The surface this binder covered was a mostly helical patch of a DUF4398 domain-containing protein from a Betaproteobacteria bacterium, with aromatic and aliphatic side chains lying among charged ones. The binder was a 94-residue minibinder that met it with three helices. All structures and binding effects here were predicted in silico, and none was measured.

Target sequence: MAVYRSLASLLVCLVMAGCGTFSSKGEPELGFGIRAFEDGEHVYAARLLQLSLDAGLRGTSNRASAHKYLAFIHCASSRIQQCRDEFKMALEVDSSFDLRDDEAGHPIWGPAFRSVKPKK

Starting binder: DDEDEDEDEEEIDFENVDFDALDLEEGFDAIFLMFRQMARKYDERKNEDGDGDPSFDEAYEKGRELYRRFKRQMRKKYGPDYKERFRELLERNQ

This is the structural model for those sequences.
């Protein structure tokens, strides 16, 4: 029944109760996740990126970066609404978040980001 | 004696994990423990010795190798459907 939920809950609870409050955590997971994305291991990357956020990743730029790469992964897998949702999260944690020029031109996540970016 | 589980005893040797012997949940648990152990060890070394250390790449590649072995086991057990089962597990844990 709750084994998977238990493991995920244990991970989240342990991070929140023990690790996420004492030091900057999640930075290795973020780096591993970005590297995995660059290597095309998207399921592995998404897990690592989510673990980075769950571990208590600090800094608005780092948190926005984690959400950015999660968006990239969703868009690359044709999950466009989840891609938009992650870009919204990136904008929520960092209102100045934007794609780099070499990212913004991408034919899939570029339009997805523009669809949720504030239009001004 | 059934309590070696929560001891932060020396590192777990994930290179000797037989993923073929693990069911889906056990494999997921092993990958999760691997992530936590590797992240903790890397964070401890980074705080001690600084950064830019090649050990980051080695830790990453080791984790990737273990994940590929797990994927191979999942494919063997579930065939083409392993990707859907594994994805469902990750999504439900979020």
């Amino acid at each position: 029944m709750a084994v998977y939920r238990s493991l995920a809950s244990l991970l989240v609870c342990l991070v929140m109760a023990g690790c996420g409050t004492f030091s900057s955590k999640g930075e290795p997971e973020l780096g591993f996740g970005i590297r995995a994305f660059e290597d095309g291991e998207h399921v592995y990357a998404a897990r690592l990126l989510q673990l980075s956020l769950d571990a208590g990743l600090r800094g608005t730029s780092n948190r926005a970066s984690a959400h950015k790469y999660l968006a990239f992964i969703h868009c690359a897998s044709s999950r466009i609404q989840q891609c938009r949702d992650e870009f919204k999260m990136a904008l929520e944690v960092d209102s100045s978040f934007d794609l780099r020029d070499d990212e913004a031109g991408h034919p899939i996540w570029g339009p997805a980001f523009r669809s949720v970016k504030p239009k001004k | 004696d059934d309590e070696d589980e929560d001891e932060d005893e020396e590192e777990i040797d994930f290179e000797n994990v037989d993923f073929d012997a693990l069911d889906l949940e056990e494999g997921f648990d092993a990958i999760f423990l691997m992530f936590r152990q590797m992240a903790r060890k890397y964070d401890e070394r980074k705080n001690e010795d600084g950064d830019g250390d090649p050990s980051f790449d080695e830790a990453y590649e080791k984790g990737r190798e273990l994940y590929r072995r797990f994927k191979r086991q999942m494919r063997k057990k579930y065939g083409p459907d392993y990707k859907e089962r594994f994805r469902e597990l990750l999504e439900r844990n979020q």

Each step made one or two replacements in the baseline, meaning the best design up to that point.

## Step 1: D43S+A59V

Binding was evaluated for D43S+A59V, which was predicted to neither help nor hurt. In binder helix 1, D43 had only grazed target S24 and P28, and serine made no lasting contact. In helix 2, valine rested on target F32 as alanine had. Elsewhere, binder F28 and Y67 gained contacts while Y42 and L90 lost some, and binder R64 gave up its salt bridge to target E41. These changes may have cancelled out, and the baseline stayed.

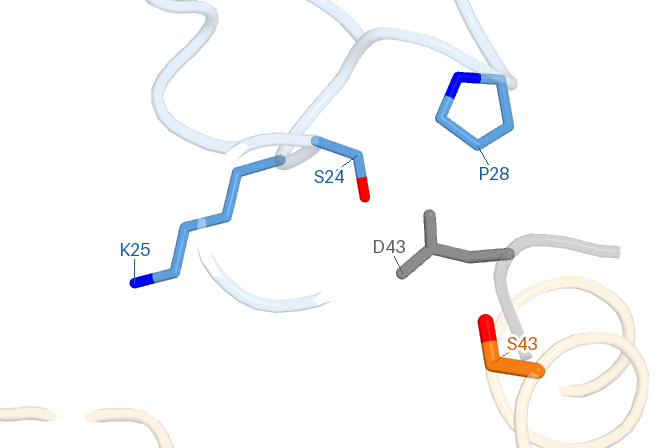
D43S near target S24, K25 and P28, with the old side chain in gray, the new one in orange and target residues in blue. Throughout, dashed lines are the polar contacts of just the one model drawn; the description keeps to bonds found in a majority of the models.

## Step 2: E25I

E25I rendered the binder less potent in the prediction. E25, in binder helix 1, had no persistent contact with the target, and the variant could not be placed with confidence, so the contacts do not explain the loss. Trading a charge for a greasy, beta-branched side chain may have affected the binder itself. E25 was retained.

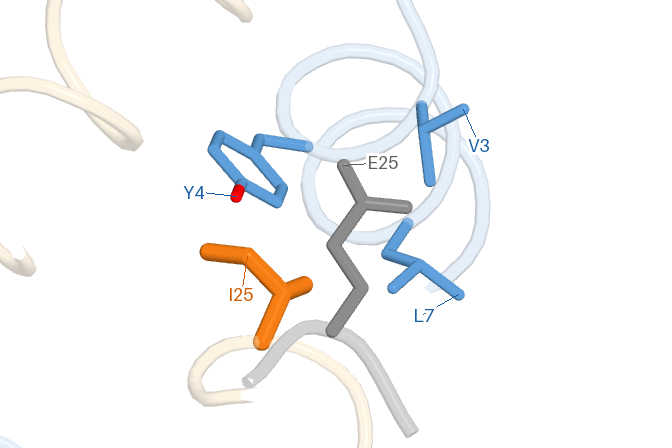
E25I laid onto the earlier design's pose, with target V3, Y4 and L7.

## Step 3: Y60S

In terms of predicted binding, Y60S was a large step backward from the baseline. From binder helix 2, Y60 had lain against target F32, R35 and A36 and had both touched and hydrogen-bonded to D39. The serine variant had no reliable binding mode. Serine keeps a hydroxyl but lacks the ring that covers this surface and carries the hydroxyl outward, which probably explains the loss. Tyrosine stayed.

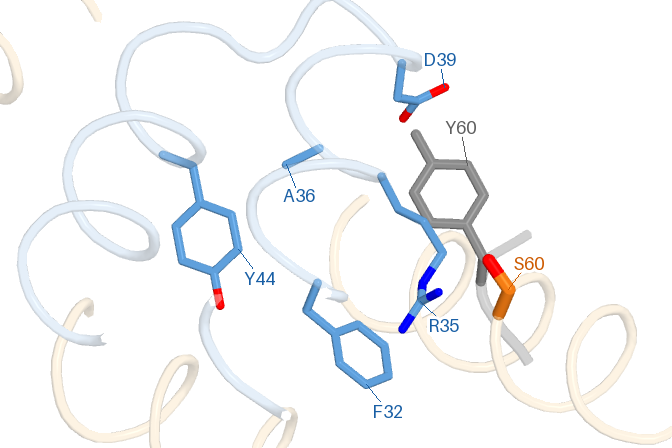
Y60S with target F32, R35, A36, D39 and Y44.

## Step 4: E61P

Predicted binding after E61P was worse than that of the baseline. E61, in binder helix 2, had formed a salt bridge with target R35, though it also sat near the like-charged target D39. The variant's placement was uncertain. Proline removes the charge and cannot donate a helical backbone hydrogen bond, so it may also have distorted the helix right beside binder Y60. It was not kept.

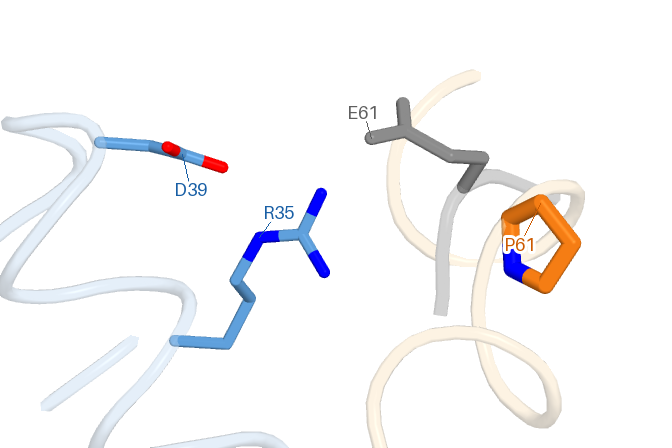
E61P laid onto the earlier design's pose, with target R35 and D39.

## Step 5: R64E

Binding was evaluated for R64E, which was predicted to hurt it badly. R64, in binder helix 2, had formed salt bridges with target D39 and E41, along with a backbone hydrogen bond to target Y44. No dependable complex emerged with glutamate. The likely reason is that reversing the charge turned attraction to this acidic pair into repulsion. The baseline kept its arginine.

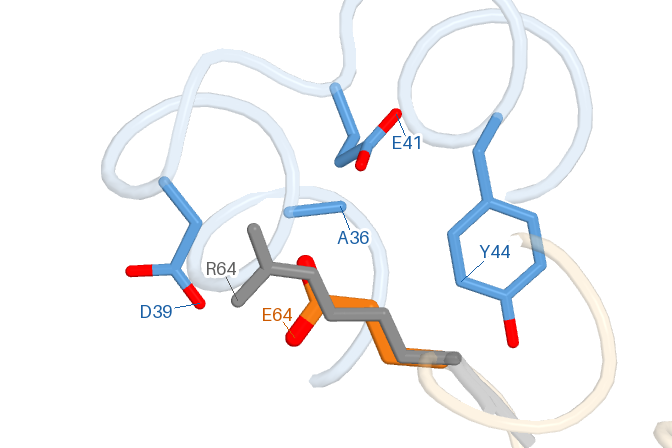
R64E laid onto the earlier design's pose, with target A36, D39, E41 and Y44.

## Step 6: A39L+K71D

A39L+K71D rendered the binder less potent in the model. A39, in binder helix 1, had sat against target P28, and K71, in helix 2, had paired with target E41. The variant's position on the target was unresolved. Leucine may have been too bulky for the space by the proline, and aspartate would have faced another acid, but this step could not separate the two effects. Both were dropped.

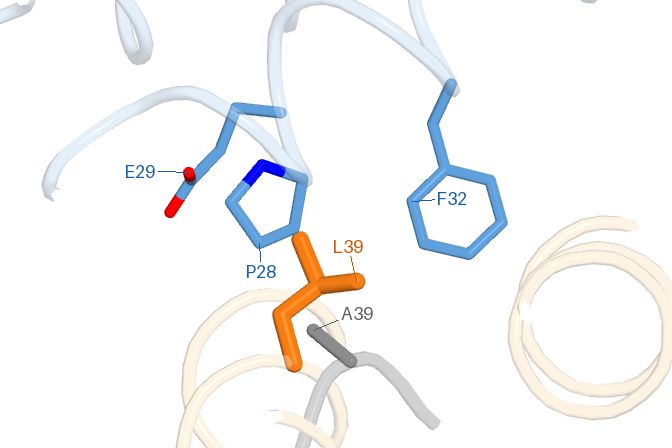
A39L with target P28, E29 and F32.

## Step 7: Y60T+E61D

In terms of computed binding, Y60T+E61D fell far behind the baseline, and no trustworthy arrangement was found. Threonine, like serine earlier, removed the ring that had spanned target F32, R35, A36 and D39. Aspartate kept the charge at binder position 61, with a shorter reach toward target R35. Step 3 suggests that losing the tyrosine could suffice, although E61D was never tested alone. Neither was kept.

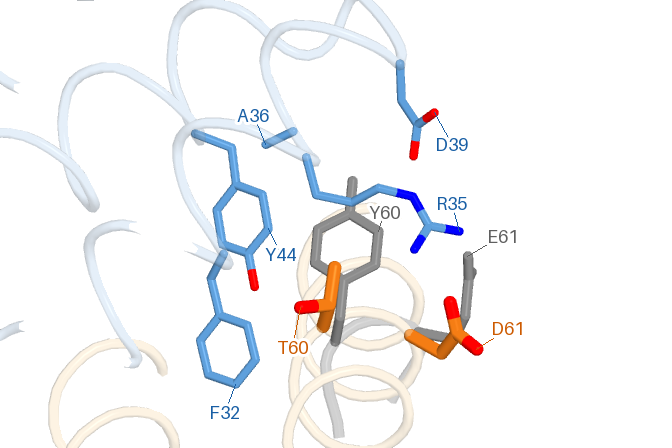
Y60T+E61D laid onto the earlier design's pose, with target F32, R35, A36, D39 and Y44.

## Step 8: F35M

Predicted binding after F35M was better than that of the baseline. In binder helix 1, F35 had nestled against target Y44 and L48. Methionine kept both partners, and the binder settled into a somewhat different position. A flexible hydrophobic chain may have fitted this patch more easily than a rigid ring, an inference the unchanged partners cannot confirm. F35M was carried into the new baseline.

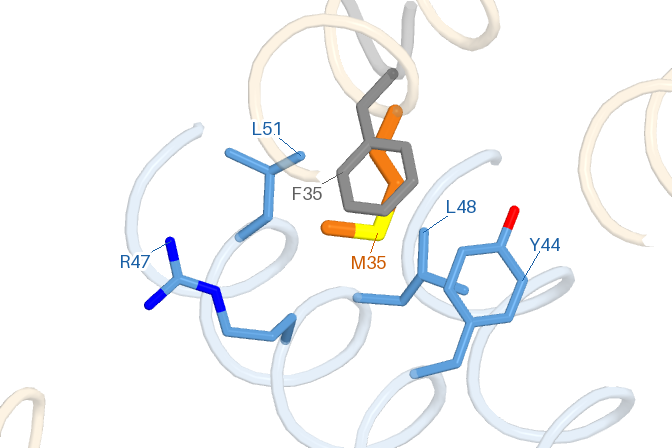
F35M with target Y44, R47, L48 and L51.

## Step 9: D57A+L90Q

Binding was evaluated for D57A+L90Q, which was predicted to hurt it severely. D57, in binder helix 2, had formed a salt bridge with target R35, whereas L90, in helix 3, only brushed target R47 in this baseline. The variant could not be positioned reliably. Losing the salt bridge is a plausible cause, but the polar glutamine might also have disturbed helix 3. Both were discarded.

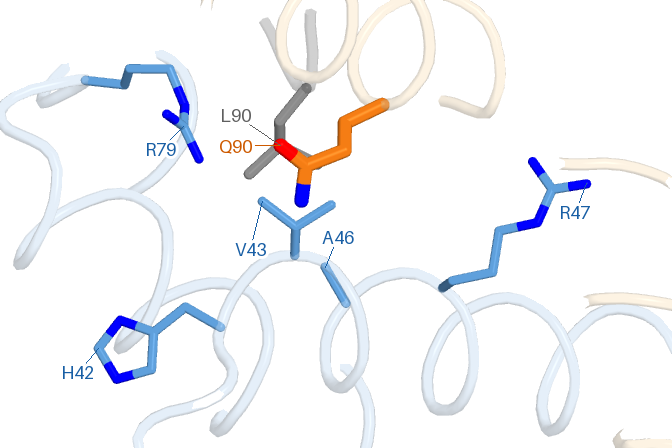
L90Q with target H42, V43, A46, R47 and R79.

## Step 10: F32V+Q73A

F32V+Q73A rendered the binder more potent in the prediction. Binder F32, in helix 1, had leaned on target R47 and L51, and the smaller valine still reached both. Position 73, in helix 2, had no regular target contact before or after, and binder R64 lost its nonpolar contact with target D39. Valine may have eased crowding, or alanine may have steadied its helix, but neither was isolated. Both entered the baseline.

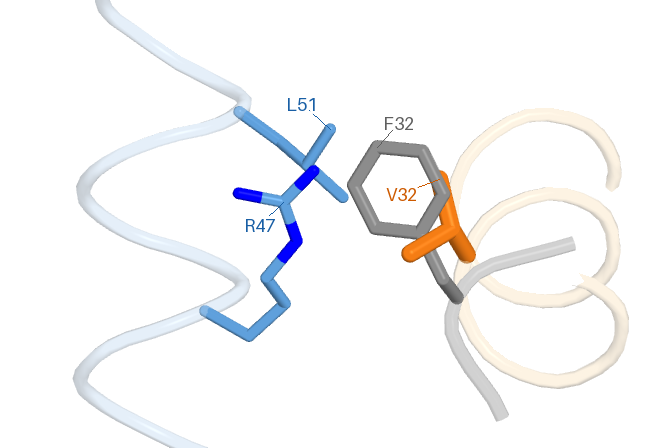
F32V with target R47 and L51.

## Step 11: F56H+L90Q

In terms of predicted binding, F56H+L90Q was a major step backward. F56, in binder helix 2, had covered target G31 and F32, while histidine only skimmed target R35. Glutamine at binder position 90 traded faint contacts with target V43 and R47 for a hydrogen bond to R47. The binder also moved, separating its V32 from target R47, its A59 from target F32 and its K71 from target E41. The new bond apparently could not offset these losses, and the baseline stood.

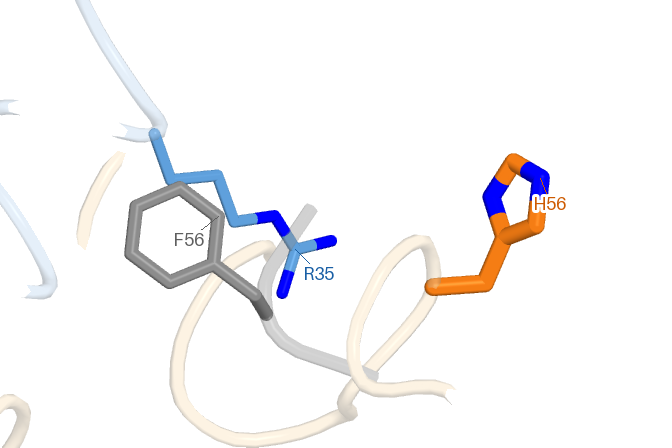
F56H near target R35, with the old binder laid onto the new pose.

## Step 12: F28Y+F56H

Modelled binding after F28Y+F56H was far worse than that of the baseline. In binder helix 1, tyrosine kept the contact F28 had with target R47 and added a hydrogen bond to it. Histidine stayed on target G31 and F32, as phenylalanine had. Binder L90 gained contact with target R47, while binder V32 lost it. Such modest changes do not explain so large a drop. Neither replacement was adopted.

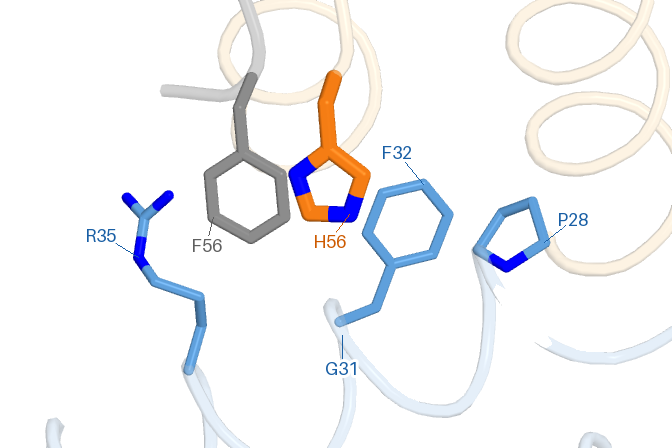
F56H with target P28, G31, F32 and R35.

## Step 13: D43R+F56H

Binding was evaluated for D43R+F56H, which was predicted to hurt it. In this baseline, binder D43 hydrogen-bonded to target S24 and touched P28, whereas arginine made only glancing contact with target S24, K25, G26 and E29. Histidine remained on target G31 and F32 and added a hydrogen bond to the backbone of P28. Either the looser fit at position 43 or the more polar ring at 56 could have been responsible. The baseline was unchanged.

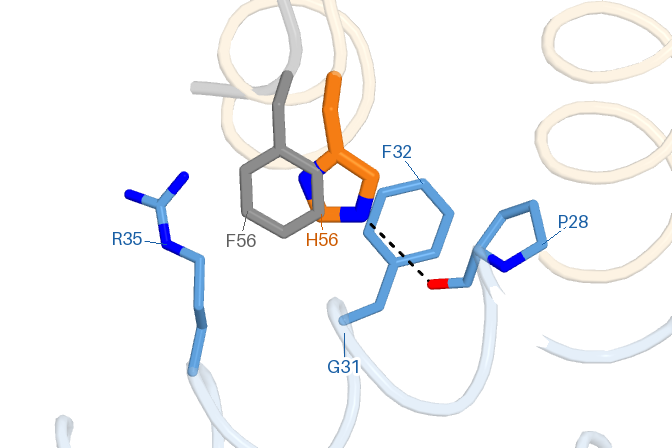
F56H beside target P28, G31, F32 and R35.

## Step 14: N47A+L66N

N47A+L66N rendered the binder more potent in the model. Neither binder position, 47 in helix 1 or 66 in helix 2, held a lasting target contact before or after. Elsewhere, however, binder M34 now met target Y44, and binder M38 met target F32. The effect was probably indirect, perhaps a small adjustment of the helices that brought these methionines against the target's rings. Both replacements were carried forward, with no way to credit either alone.

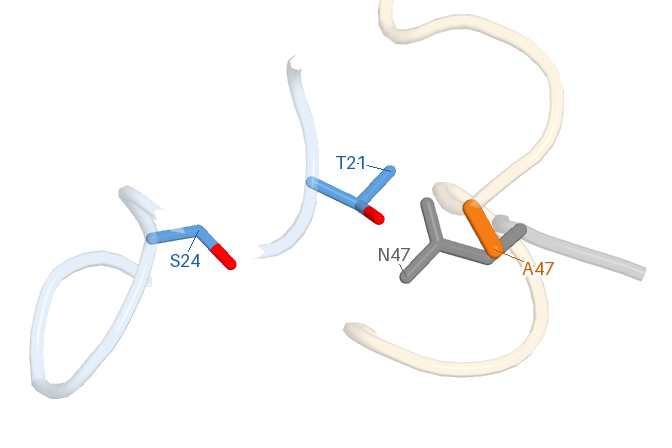
N47A with target T21 and S24.

## Step 15: D43Q+A59L

In terms of predicted binding, D43Q+A59L was an improvement over the baseline. Binder D43 was by now touching only target P28. Glutamine kept that contact and donated a hydrogen bond to the backbone of target S24. At binder position 59, leucine took over alanine's contact with target F32, offering the ring more nonpolar surface. Either could have helped, and both joined the baseline.

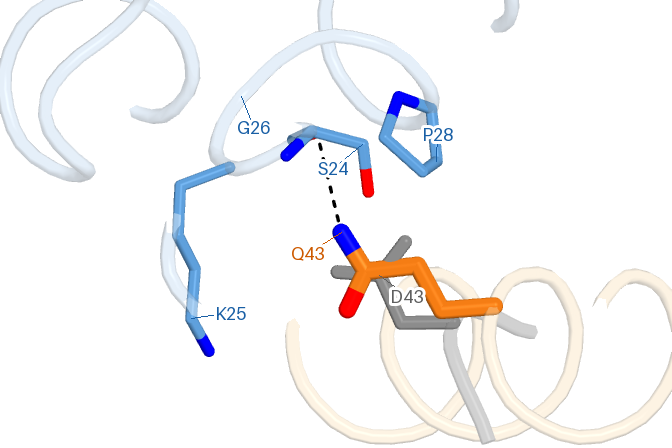
D43Q with target S24, K25, G26 and P28.

## Step 16: Q43R

Predicted binding after Q43R was on par with that of the baseline. Arginine stayed against target P28 and exchanged the hydrogen bond to the target S24 backbone for a salt bridge with target E29, as the binder repositioned. One polar interaction seemed to substitute for the other, which also cautions against blaming arginine alone in step 13. Glutamine remained.

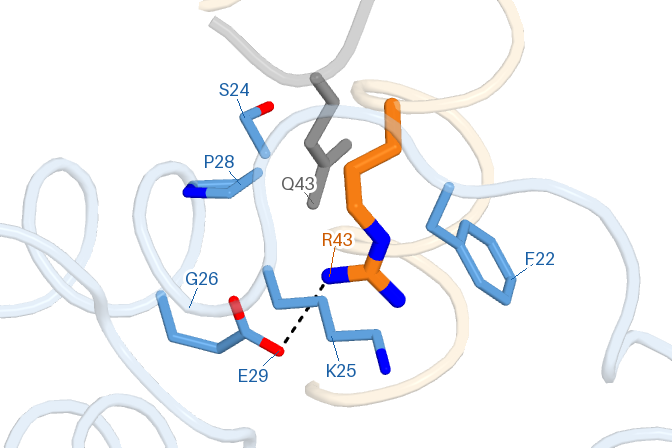
Q43R with target F22, S24, K25, G26, P28 and E29.

## Step 17: F28Y+F56H

Binding was evaluated for F28Y+F56H on the updated baseline, where it was predicted to neither help nor hurt. Tyrosine barely reached target R47, on which binder F28 had rested. Histidine kept phenylalanine's contacts with target G31, F32 and R35 and added a hydrogen bond to R35, while binder Y60 gained one to the target A36 backbone. The same pair had been very costly in step 12, so the replacements accepted since then apparently made the interface more forgiving. With no gain, it was not kept.

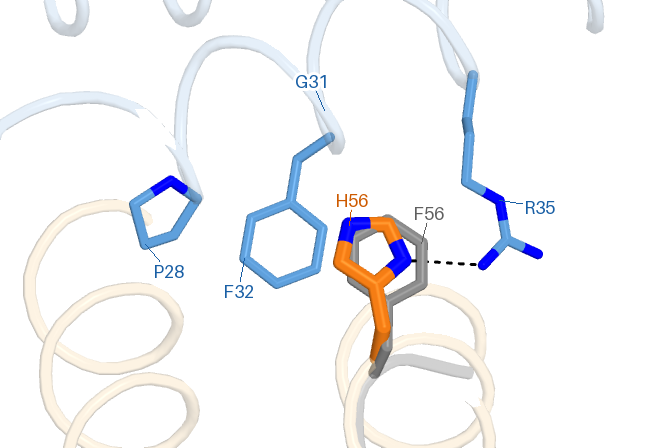
F56H shown with target P28, G31, F32 and R35.

## Step 18: Q43K

Q43K rendered the binder neither more nor less potent in the prediction. Lysine kept the contact with target P28 but lost the hydrogen bond to the target S24 backbone, with nothing in its place. That bond was therefore probably not essential, and a long side chain resting on the proline may have been enough. The baseline kept Q43.

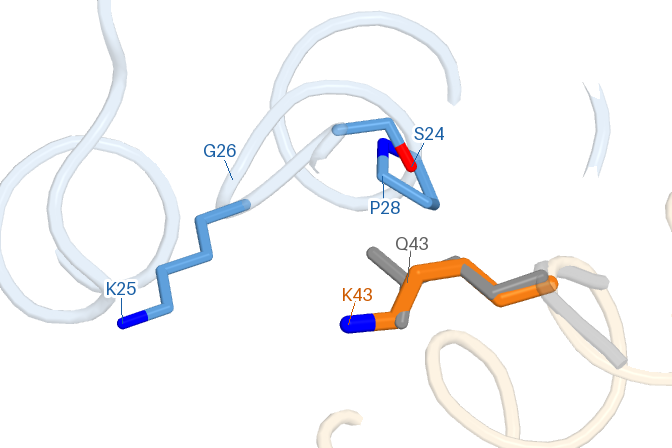
Q43K with target S24, K25, G26 and P28.

## What this target wants from a binder

The best design was the baseline from step 15, carrying F32V+F35M+D43Q+N47A+A59L+L66N+Q73A. It had a confidently modelled interface and was predicted to bind far better than the start.

Final binder: DDEDEDEDEEEIDFENVDFDALDLEEGFDAIVLMMRQMARKYQERKAEDGDGDPSFDELYEKGRENYRRFKRAMRKKYGPDYKERFRELLERNQ

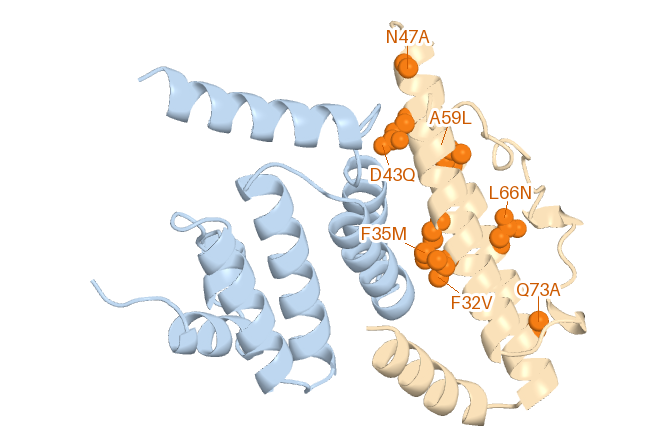
The whole final complex, with the target in pale blue, the binder in pale orange and the side chains that differ from the start as orange spheres.

The predictions favored nonpolar cover around target F32, supplied by binder M38, F56, L59 and Y60. The ring at position 60 looked especially important, since both variants with a small polar residue there fared far worse. Histidine at 56, never tested alone, was at best tolerated.

Against target Y44, R47, L48 and L51, they favored moderately sized hydrophobic side chains: methionine over phenylalanine at binder position 35 and, with less certainty, valine at 32, flanked by F28 and M34. Near target P28, they favored keeping binder A39 small, though leucine was only tried in a pair. Binder position 43 accepted glutamine, arginine or lysine about equally.

The favored charges were complementary, with binder D57 facing target R35, binder R64 facing target D39 and binder K71 facing target E41. Of these, only R64 was tested alone.

The predictions argued against acids opposite target D39 and E41, proline at binder position 61 and the loss of Y60. Extra hydrogen bonds did not guarantee a predicted gain, and positions without target contacts mattered in both directions, so each replacement was best judged in the design that would carry it.